# Design review: a nanobody against a Bacteroides TlpA family protein disulfide reductase

The target is a TlpA family protein disulfide reductase from Bacteroides.

Target sequence: CNSILSLYLSAFHFFVVTLLKQIPANYQNDELIMKIKEVTEKQKATAAGQKFIDFEMLTPDGKPVKLSDYVGKGKVVLVDFWASWCGPCRREMPNIVEAYAKYKGKNFEIVGVSLDQDADKWKDAIKKLNITWPQMSDLKGWQNEGAQLYAVNSIPHTMLVDADGTILARGLHGEALQAKLEEVLNK

Starting nanobody, numbered sequentially along its chain: QVQLVESGGGLVQTGDSLRLSCAASGRTSSIVFSGWFRQAPGKERELVAAIMHKVDLAYYADFAKGRFTISRDNAKNMLYLRMSSLKPEDTAVYYCAALVFGVSPGRPWLGMYWGQGTQVTVSS

The two are predicted to dock like this:
Amino acid sequence: CNSILSLYLSAFHFFVVTLLKQIPANYQNDELIMKIKEVTEKQKATAAGQKFIDFEMLTPDGKPVKLSDYVGKGKVVLVDFWASWCGPCRREMPNIVEAYAKYKGKNFEIVGVSLDQDADKWKDAIKKLNITWPQMSDLKGWQNEGAQLYAVNSIPHTMLVDADGTILARGLHGEALQAKLEEVLNK
Amino acid sequence: QVQLVESGGGLVQTGDSLRLSCAASGRTSSIVFSGWFRQAPGKERELVAAIMHKVDLAYYADFAKGRFTISRDNAKNMLYLRMSSLKPEDTAVYYCAALVFGVSPGRPWLGMYWGQGTQVTVSS
């Protein structure tokens, strides 16, 4: 987990919403204030404990796919926001491949959401990184609709979703991801 | 990124005054709110006072009104909490906090940073 977005948490997030309500009327339409409100609302709506928000994209083969085709269907799902151009994503991918191999048979699925802009680079990376789980993208880079809905501002970023569609955790990587999966899937 | 370091805590007696300081470093121009929280043993961390940097507007929790004053020195990147008429129930670890707003490649984001805390103990 990182220095920021332990989205579960802090009295500080609650009090930030309170402080935003105290803003004088002449600042309510201030561009910065409006953007802070927007980000805060997205973070609150997609925090741990909330239900996932659905979105639709395309598979590498160009077929329509919704996140709800996988999430909320009785399996624990790891949603992985990544891109072929992202060095840290590529370095983390062997850990995700290992997790998939270990847990696939334990009511678990992974869904990749790619912030690629080039379909051929995306498909090549899927092959080279040994990605065998479902993938989707709108090829819009940082304008990716899933990334915008979930306030994803850096990648790699993961979201772990329980069998009923409740978000369990966000931002897990490396050994922290492995530990969380063991906790959730081996009980 | 932003780093916060508190100082000024200590042991004082009921009725005393104390000033807490918080030195901020790093990307301090990106801080949009800063404030003080406290946490007593066995209790949840609670907001004491905060400042909205854009308008320099202060907010105080009810228990702090009339006794505590939050202030900033922007040139020195310092946040202060002057506490007066201290009571034993003010005993807690006091934390400086900052909310940072930034625009990374193409997306706005919020980050929250905490100091390590400074102990305030008020004896009866």

All complexes described here are computer models, and the binding outcomes are predicted from them rather than measured.

## Step 1: L99M/P105G/Y113S

The predicted effect of L99M/P105G/Y113S on binding is a probable wash. In the binder's CDR3, Met99 rests against target Phe12 and Val16 just as leucine does. Gly105 only grazes target Gln143, and position 113 makes no lasting contact either way. The starting design remains the template for the next replacements.

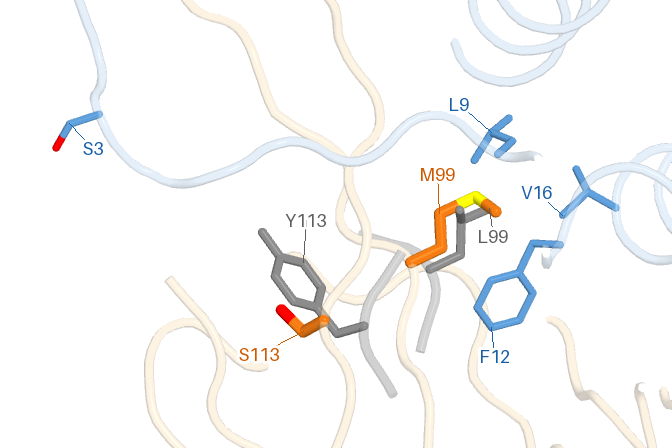
L99M and Y113S with target Ser3, Leu9, Phe12 and Val16, showing old side chains in gray, new ones in orange and target residues in blue. In every panel, a dashed line is a polar contact in that particular model; the text follows the consensus of the predictions, so the two can differ.

## Step 2: L57S/L99V

Predicted engagement of the target intensifies with L57S/L99V. Val99 keeps target Phe12 and Val16 and adds Phe15, suggesting that a compact hydrophobic side chain sits well against this helix. In CDR2, Ser57 replaces a leucine that only skims the target, while binder Val55 gains target Pro24. Either replacement could be responsible, and both enter the template.

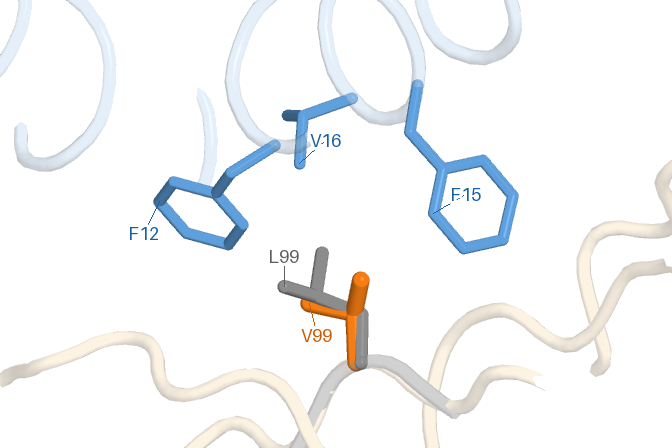
L99V beside target Phe12, Phe15 and Val16.

## Step 3: V99M/F101P/P105E

The binder with V99M/F101P/P105E is predicted to underperform the template by a wide margin. No reliable bound arrangement emerges. In the template, binder Phe101 covers target Leu32, Lys35 and Ile36, and proline would remove that aromatic surface while constraining the CDR3 backbone. This is a plausible cause, though not an isolated one. The template stands.

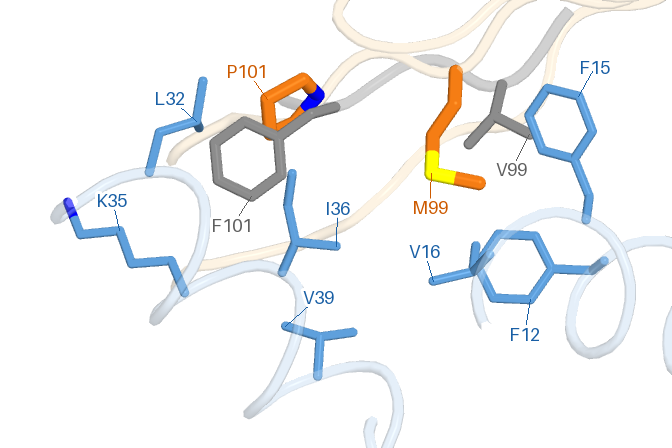
V99M and F101P with target Phe12, Val16, Leu32, Lys35 and Ile36.

## Step 4: S34Y/F101I/L110H

The binder is altered by S34Y/F101I/L110H, and its modelled grip loosens greatly. It cannot be placed with confidence, so only the old contacts offer clues. His110 brings a polar ring where leucine meets target Phe12, Ile36 and Val39. Ile101 gives up an aromatic face, and Tyr34 adds CDR1 bulk near target Phe15. None is kept.

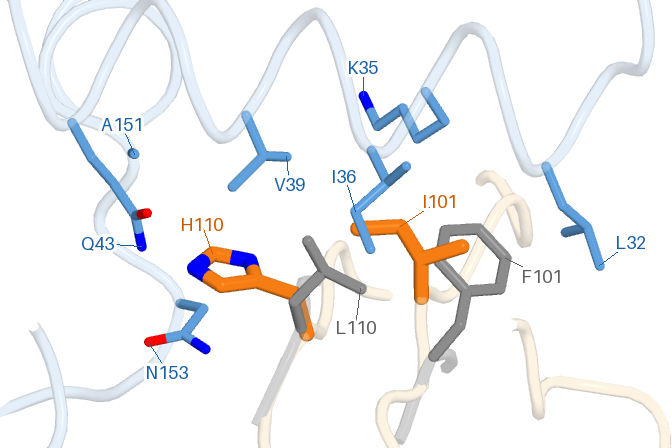
L110H and F101I with target Leu32, Ile36, Val39 and Gln43.

## Step 5: S104Y/W109Y

For S104Y/W109Y, the prediction is a probable wash. Tyr109 lies against target Asn153 as tryptophan does, so the larger ring appears unnecessary. Binder residue 104 only brushes the same asparagine, whether serine or tyrosine. The template is unchanged.

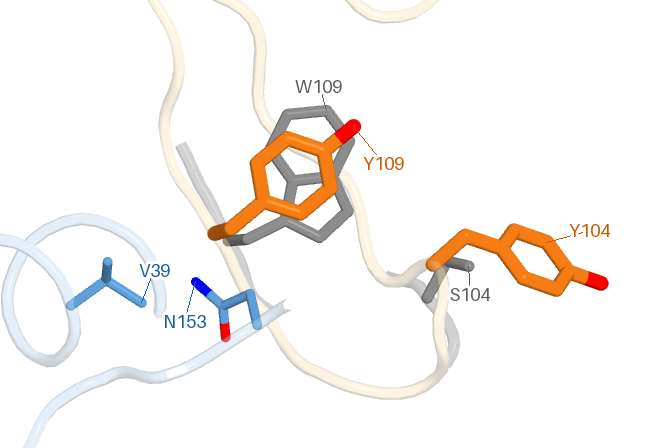
W109Y and S104Y near target Val39 and Asn153.

## Step 6: A50M/R107V/W109Y

Computed engagement by the A50M/R107V/W109Y variant intensifies sharply. Binder Arg107 hydrogen-bonds to the backbone of target Trp142 and Val152, whereas Val107 nestles against the loop at Ala151, Val152 and Asn153. Two hydrogen bonds appear from the binder's backbone, linking Gly106 to target Gln148 and Leu110 to target Gln43. In CDR2, Met50 retains target Leu19 but loses Phe15, while Tyr109 in CDR3 stays on target Asn153.

The short valine may let CDR3 settle closer. W109Y also belongs to the neutral step 5, which points toward the other two replacements without separating them. All three join the template.

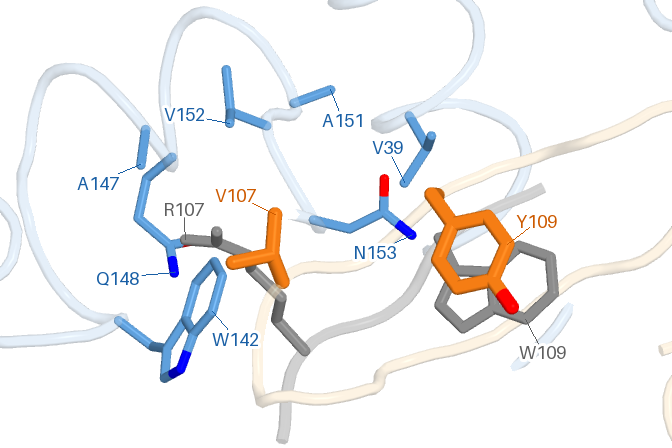
R107V and W109Y with target Trp142, Gln148, Ala151, Val152 and Asn153.

## Step 7: P105Y/G106E

The binder with P105Y/G106E is expected to underperform the template. Glu106 forms a hydrogen bond to target Gln143, but glycine's backbone bond to target Gln148 disappears. Tyr105 keeps target Trp142 and loses Asn153, while binder Val107 leaves target Ala151 and Val152. New polar contacts apparently do not repay the disturbed fit of the loop, and the pair is dropped.

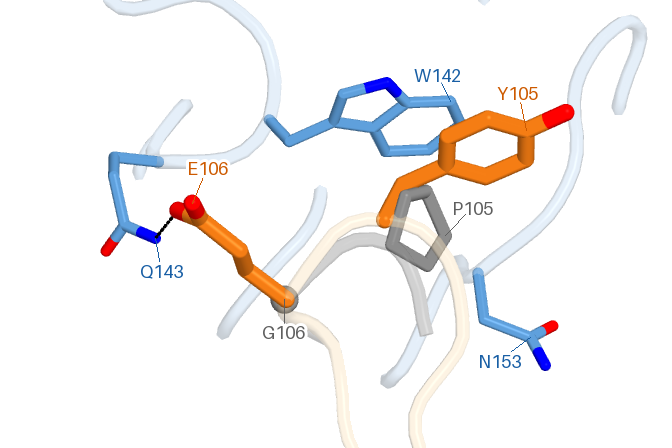
P105Y and G106E beside target Trp142, Gln143 and Asn153.

## Step 8: S57T/G111F

With S57T/G111F, the binder's predicted grip stays about as it was. Thr57 makes fuller contact with target Gln22, and Phe111 reaches target Leu5 where glycine merely skirts Phe12. These added contacts bring no evident benefit, so the template retains Ser57 and Gly111.

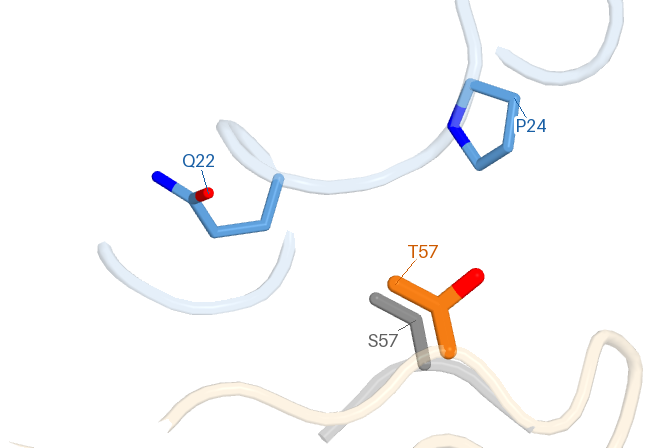
S57T next to target Gln22 and Pro24.

## Step 9: F33P/P105F

The modelled effect of F33P/P105F is a probable impairment, and a large one. No dependable complex results. The template's Phe33, in CDR1, spans target Val16, Leu19, Leu20 and Ile36, bridging two helices in a way proline is unlikely to reproduce. Replacing binder Pro105 may also unsettle CDR3 at target Trp142 and Asn153. Neither replacement is retained.

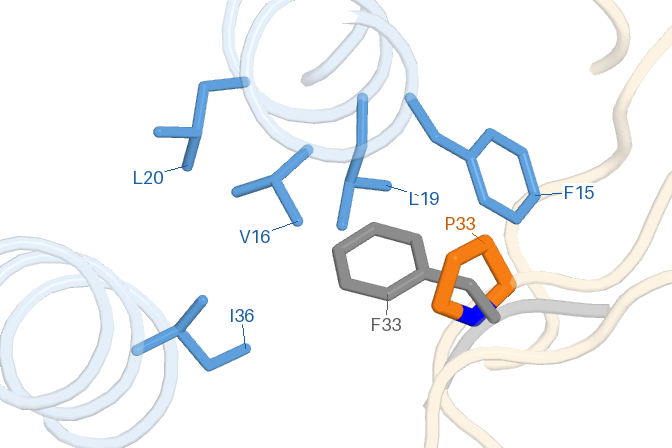
F33P among target Phe15, Val16, Leu19, Leu20 and Ile36.

## Step 10: L110Q/G111A

Predicted engagement by the L110Q/G111A variant wanes steeply. Gln110 preserves the backbone bond to target Gln43 and adds hydrogen bonds to Thr40 and Gln43, but loses Ile36. Burying an amide among hydrophobic residues may cost more than those bonds return. Ala111, which scarcely reaches target Tyr8, could also restrict a backbone shape that glycine allows. The template stands.

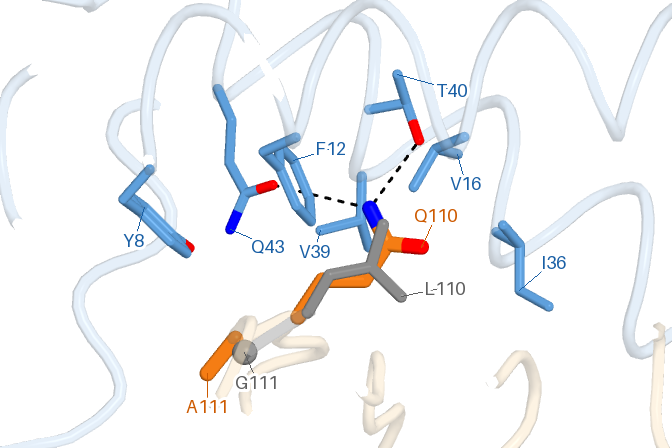
L110Q and G111A with target Tyr8, Phe12, Ile36, Thr40 and Gln43.

## Step 11: M52I/Y113R

The binder with M52I/Y113R is predicted to outbind the template. In CDR2, Ile52 trades methionine's contact with target Ile33 for Leu19 and Ile23. Binder Lys54 picks up target Ile33, binder Tyr59 gains target Leu19, and binder Phe101 extends to target Val39. The branched side chain plausibly fits this hydrophobic patch better. Position 113 still has no stable target partner, although an indirect contribution is possible. Both replacements enter the template.

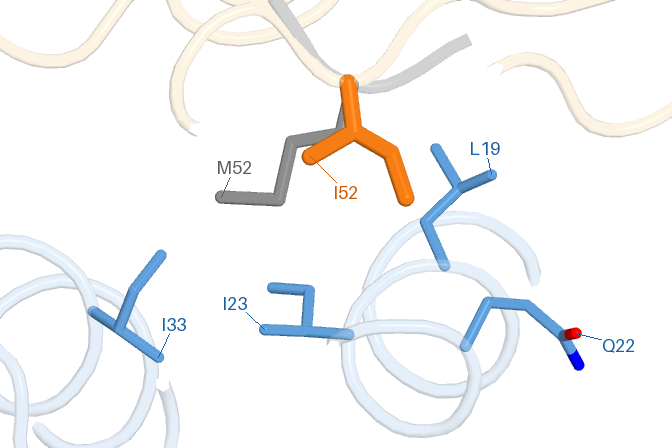
M52I with target Leu19, Gln22, Ile23 and Ile33.

## Step 12: Y109W/L110F

Altering the binder by Y109W/L110F greatly loosens its computed grip. Trp109 still lies on target Asn153. Phe110 gains packing against target Val16 and Gln43 but gives up Ile36 and Thr40. Since the two rings at 109 appear comparable in step 5, a shape mismatch at 110 is the likelier explanation. The template keeps Tyr109 and Leu110.

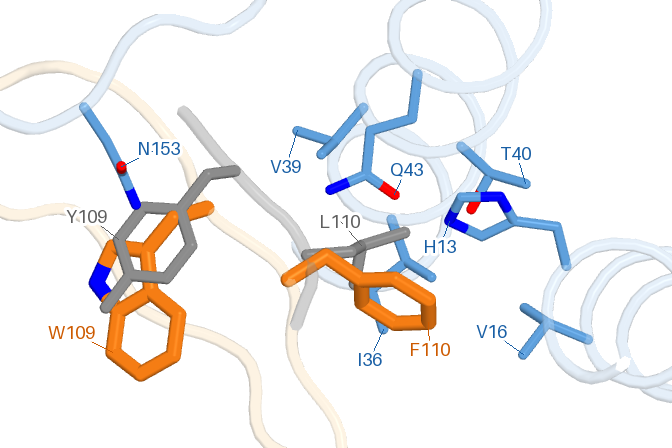
L110F and Y109W with target Val16, Ile36, Thr40, Gln43 and Asn153.

## Step 13: K54H/V55D/G106Y

For K54H/V55D/G106Y, the prediction is a probable severe impairment. The binder's placement becomes uncertain. Histidine is unlikely to preserve the salt bridge from binder Lys54 to target Asp30, and Asp55 puts a charge where valine meets target Pro24 and Tyr27. Tyr106 also replaces the glycine bonded to target Gln148. Any of these could matter, and all are discarded.

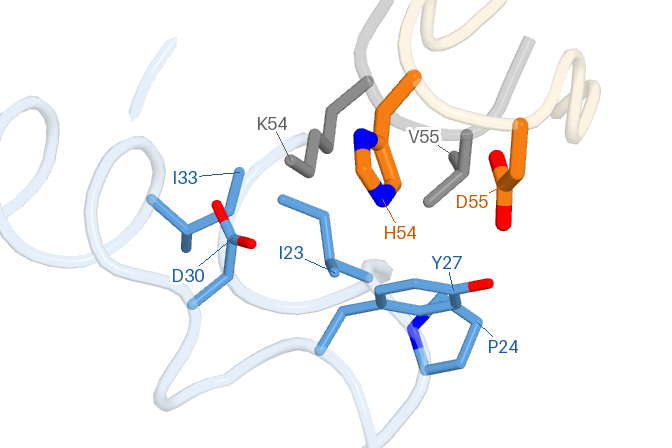
K54H and V55D near target Pro24, Tyr27, Asp30 and Ile33.

## Step 14: V107R/Y109E

Modelled engagement wanes sharply with V107R/Y109E. Arg107 contacts target Trp142 and bonds to the backbone of Asn153, but lacks valine's contacts with Gln148, Ala151 and Val152. Glu109 hardly reaches target Asn153, and binder Pro105 loses both its partners. The pattern suggests that close packing suits this patch better than these charged side chains do. The template is unchanged.

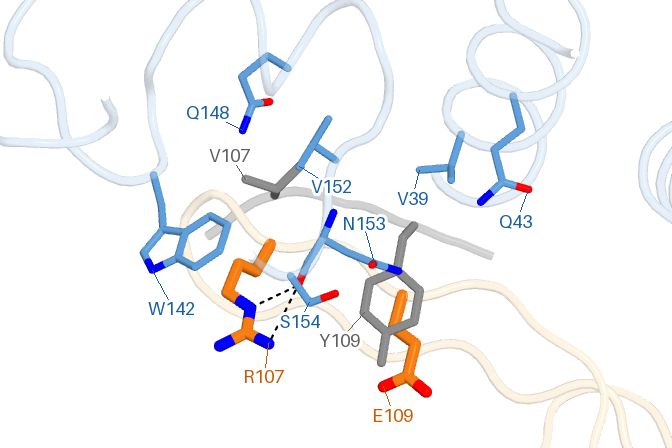
V107R and Y109E with target Trp142, Gln148, Val152 and Asn153.

## Step 15: Y59V/P105L

The binder with Y59V/P105L falls far short of the template in predicted binding. In CDR2, Tyr59 covers target Thr18, Leu19 and Gln22, while the smaller valine reaches only Gln22. Leu105 loses target Asn153, and binder Val107 again leaves target Ala151 and Val152. The resemblance to step 7 suggests that Pro105 helps shape the loop once Val107 is present. Neither replacement is adopted.

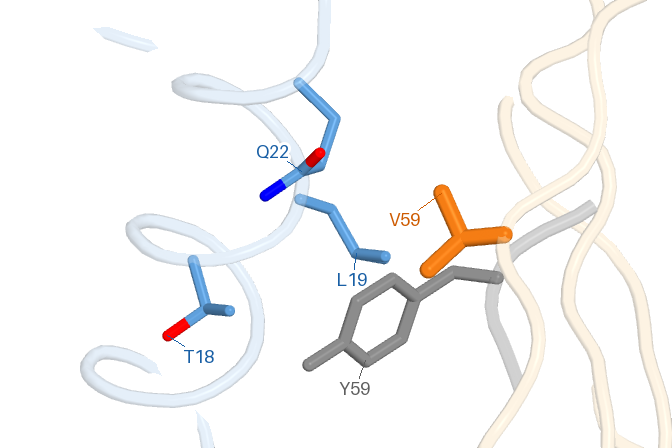
Y59V beside target Thr18, Leu19 and Gln22.

## Step 16: I52N/K54F

The binder is altered by I52N/K54F, and its expected grip is much looser. Asn52 exchanges hydrophobic contact with target Leu19 and Ile23 for a hydrogen bond to the Leu19 backbone. Phe54 finds target Ile23, Leu32, Ile33 and Ile36 but forfeits Tyr27 and the Asp30 salt bridge. Binder Tyr59 also loses target Leu19 and Gln22. The new contacts apparently cannot offset these losses, and the template stands.

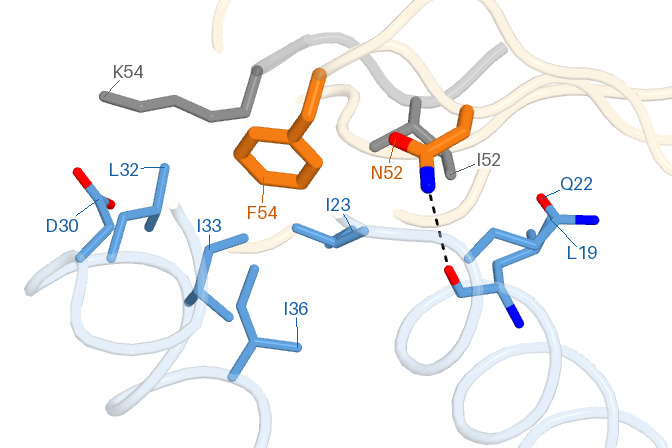
K54F and I52N with target Leu19, Ile23, Asp30, Leu32, Ile33 and Ile36.

## The design with A50M/M52I/L57S/L99V/R107V/W109Y/Y113R

The best design is the template from step 11, which also carries the replacements from steps 2 and 6. It is predicted to bind far better than the starting nanobody, and its interface is modelled with confidence.

Final sequence: QVQLVESGGGLVQTGDSLRLSCAASGRTSSIVFSGWFRQAPGKERELVAMIIHKVDSAYYADFAKGRFTISRDNAKNMLYLRMSSLKPEDTAVYYCAAVVFGVSPGVPYLGMRWGQGTQVTVSS

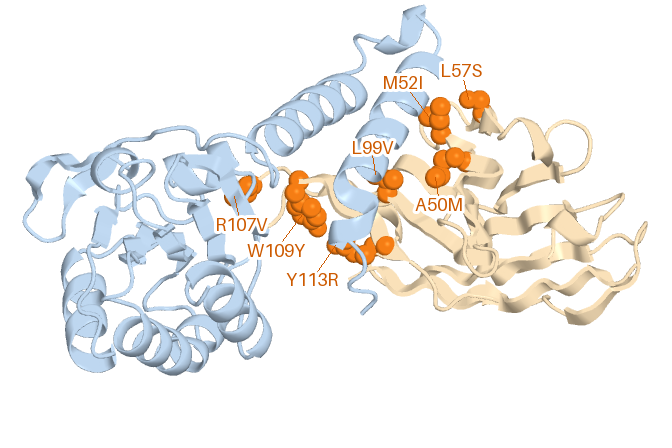
The whole final complex, with the target in pale blue, the binder in pale orange and side chains that differ from the start as orange spheres.

## What this target wants from a binder

The predictions favor well-fitted hydrophobic coverage of the target's helices, especially Phe12, Phe15, Leu19, Ile36 and Val39. The binder supplies aromatic rings at 33, 59 and 101, branched aliphatic side chains at 52, 99 and 110, and methionine at 50, supported by framework Phe37 and Leu47. Beside this surface, the favored arrangement pairs binder Lys54 with target Asp30 and keeps position 55 nonpolar.

Against the target's patch from Trp142 to Asn153, the models favor a compact Pro105, Gly106 and Val107 in the binder, with an aromatic residue at 109. The CDR3 backbone provides the hydrogen bonds to target Gln148 and Gln43. Binder positions 57, 104 and 113 appear more tolerant.

The predictions argue against proline at binder positions 33 or 101, polar or aromatic replacements for Leu110, bulk at 105 and 106, and acidic residues at 55 or 109. These preferences are inferred from replacements made in combination. Extra side-chain hydrogen bonds repeatedly fail to improve predicted binding when existing hydrophobic packing is lost along the way.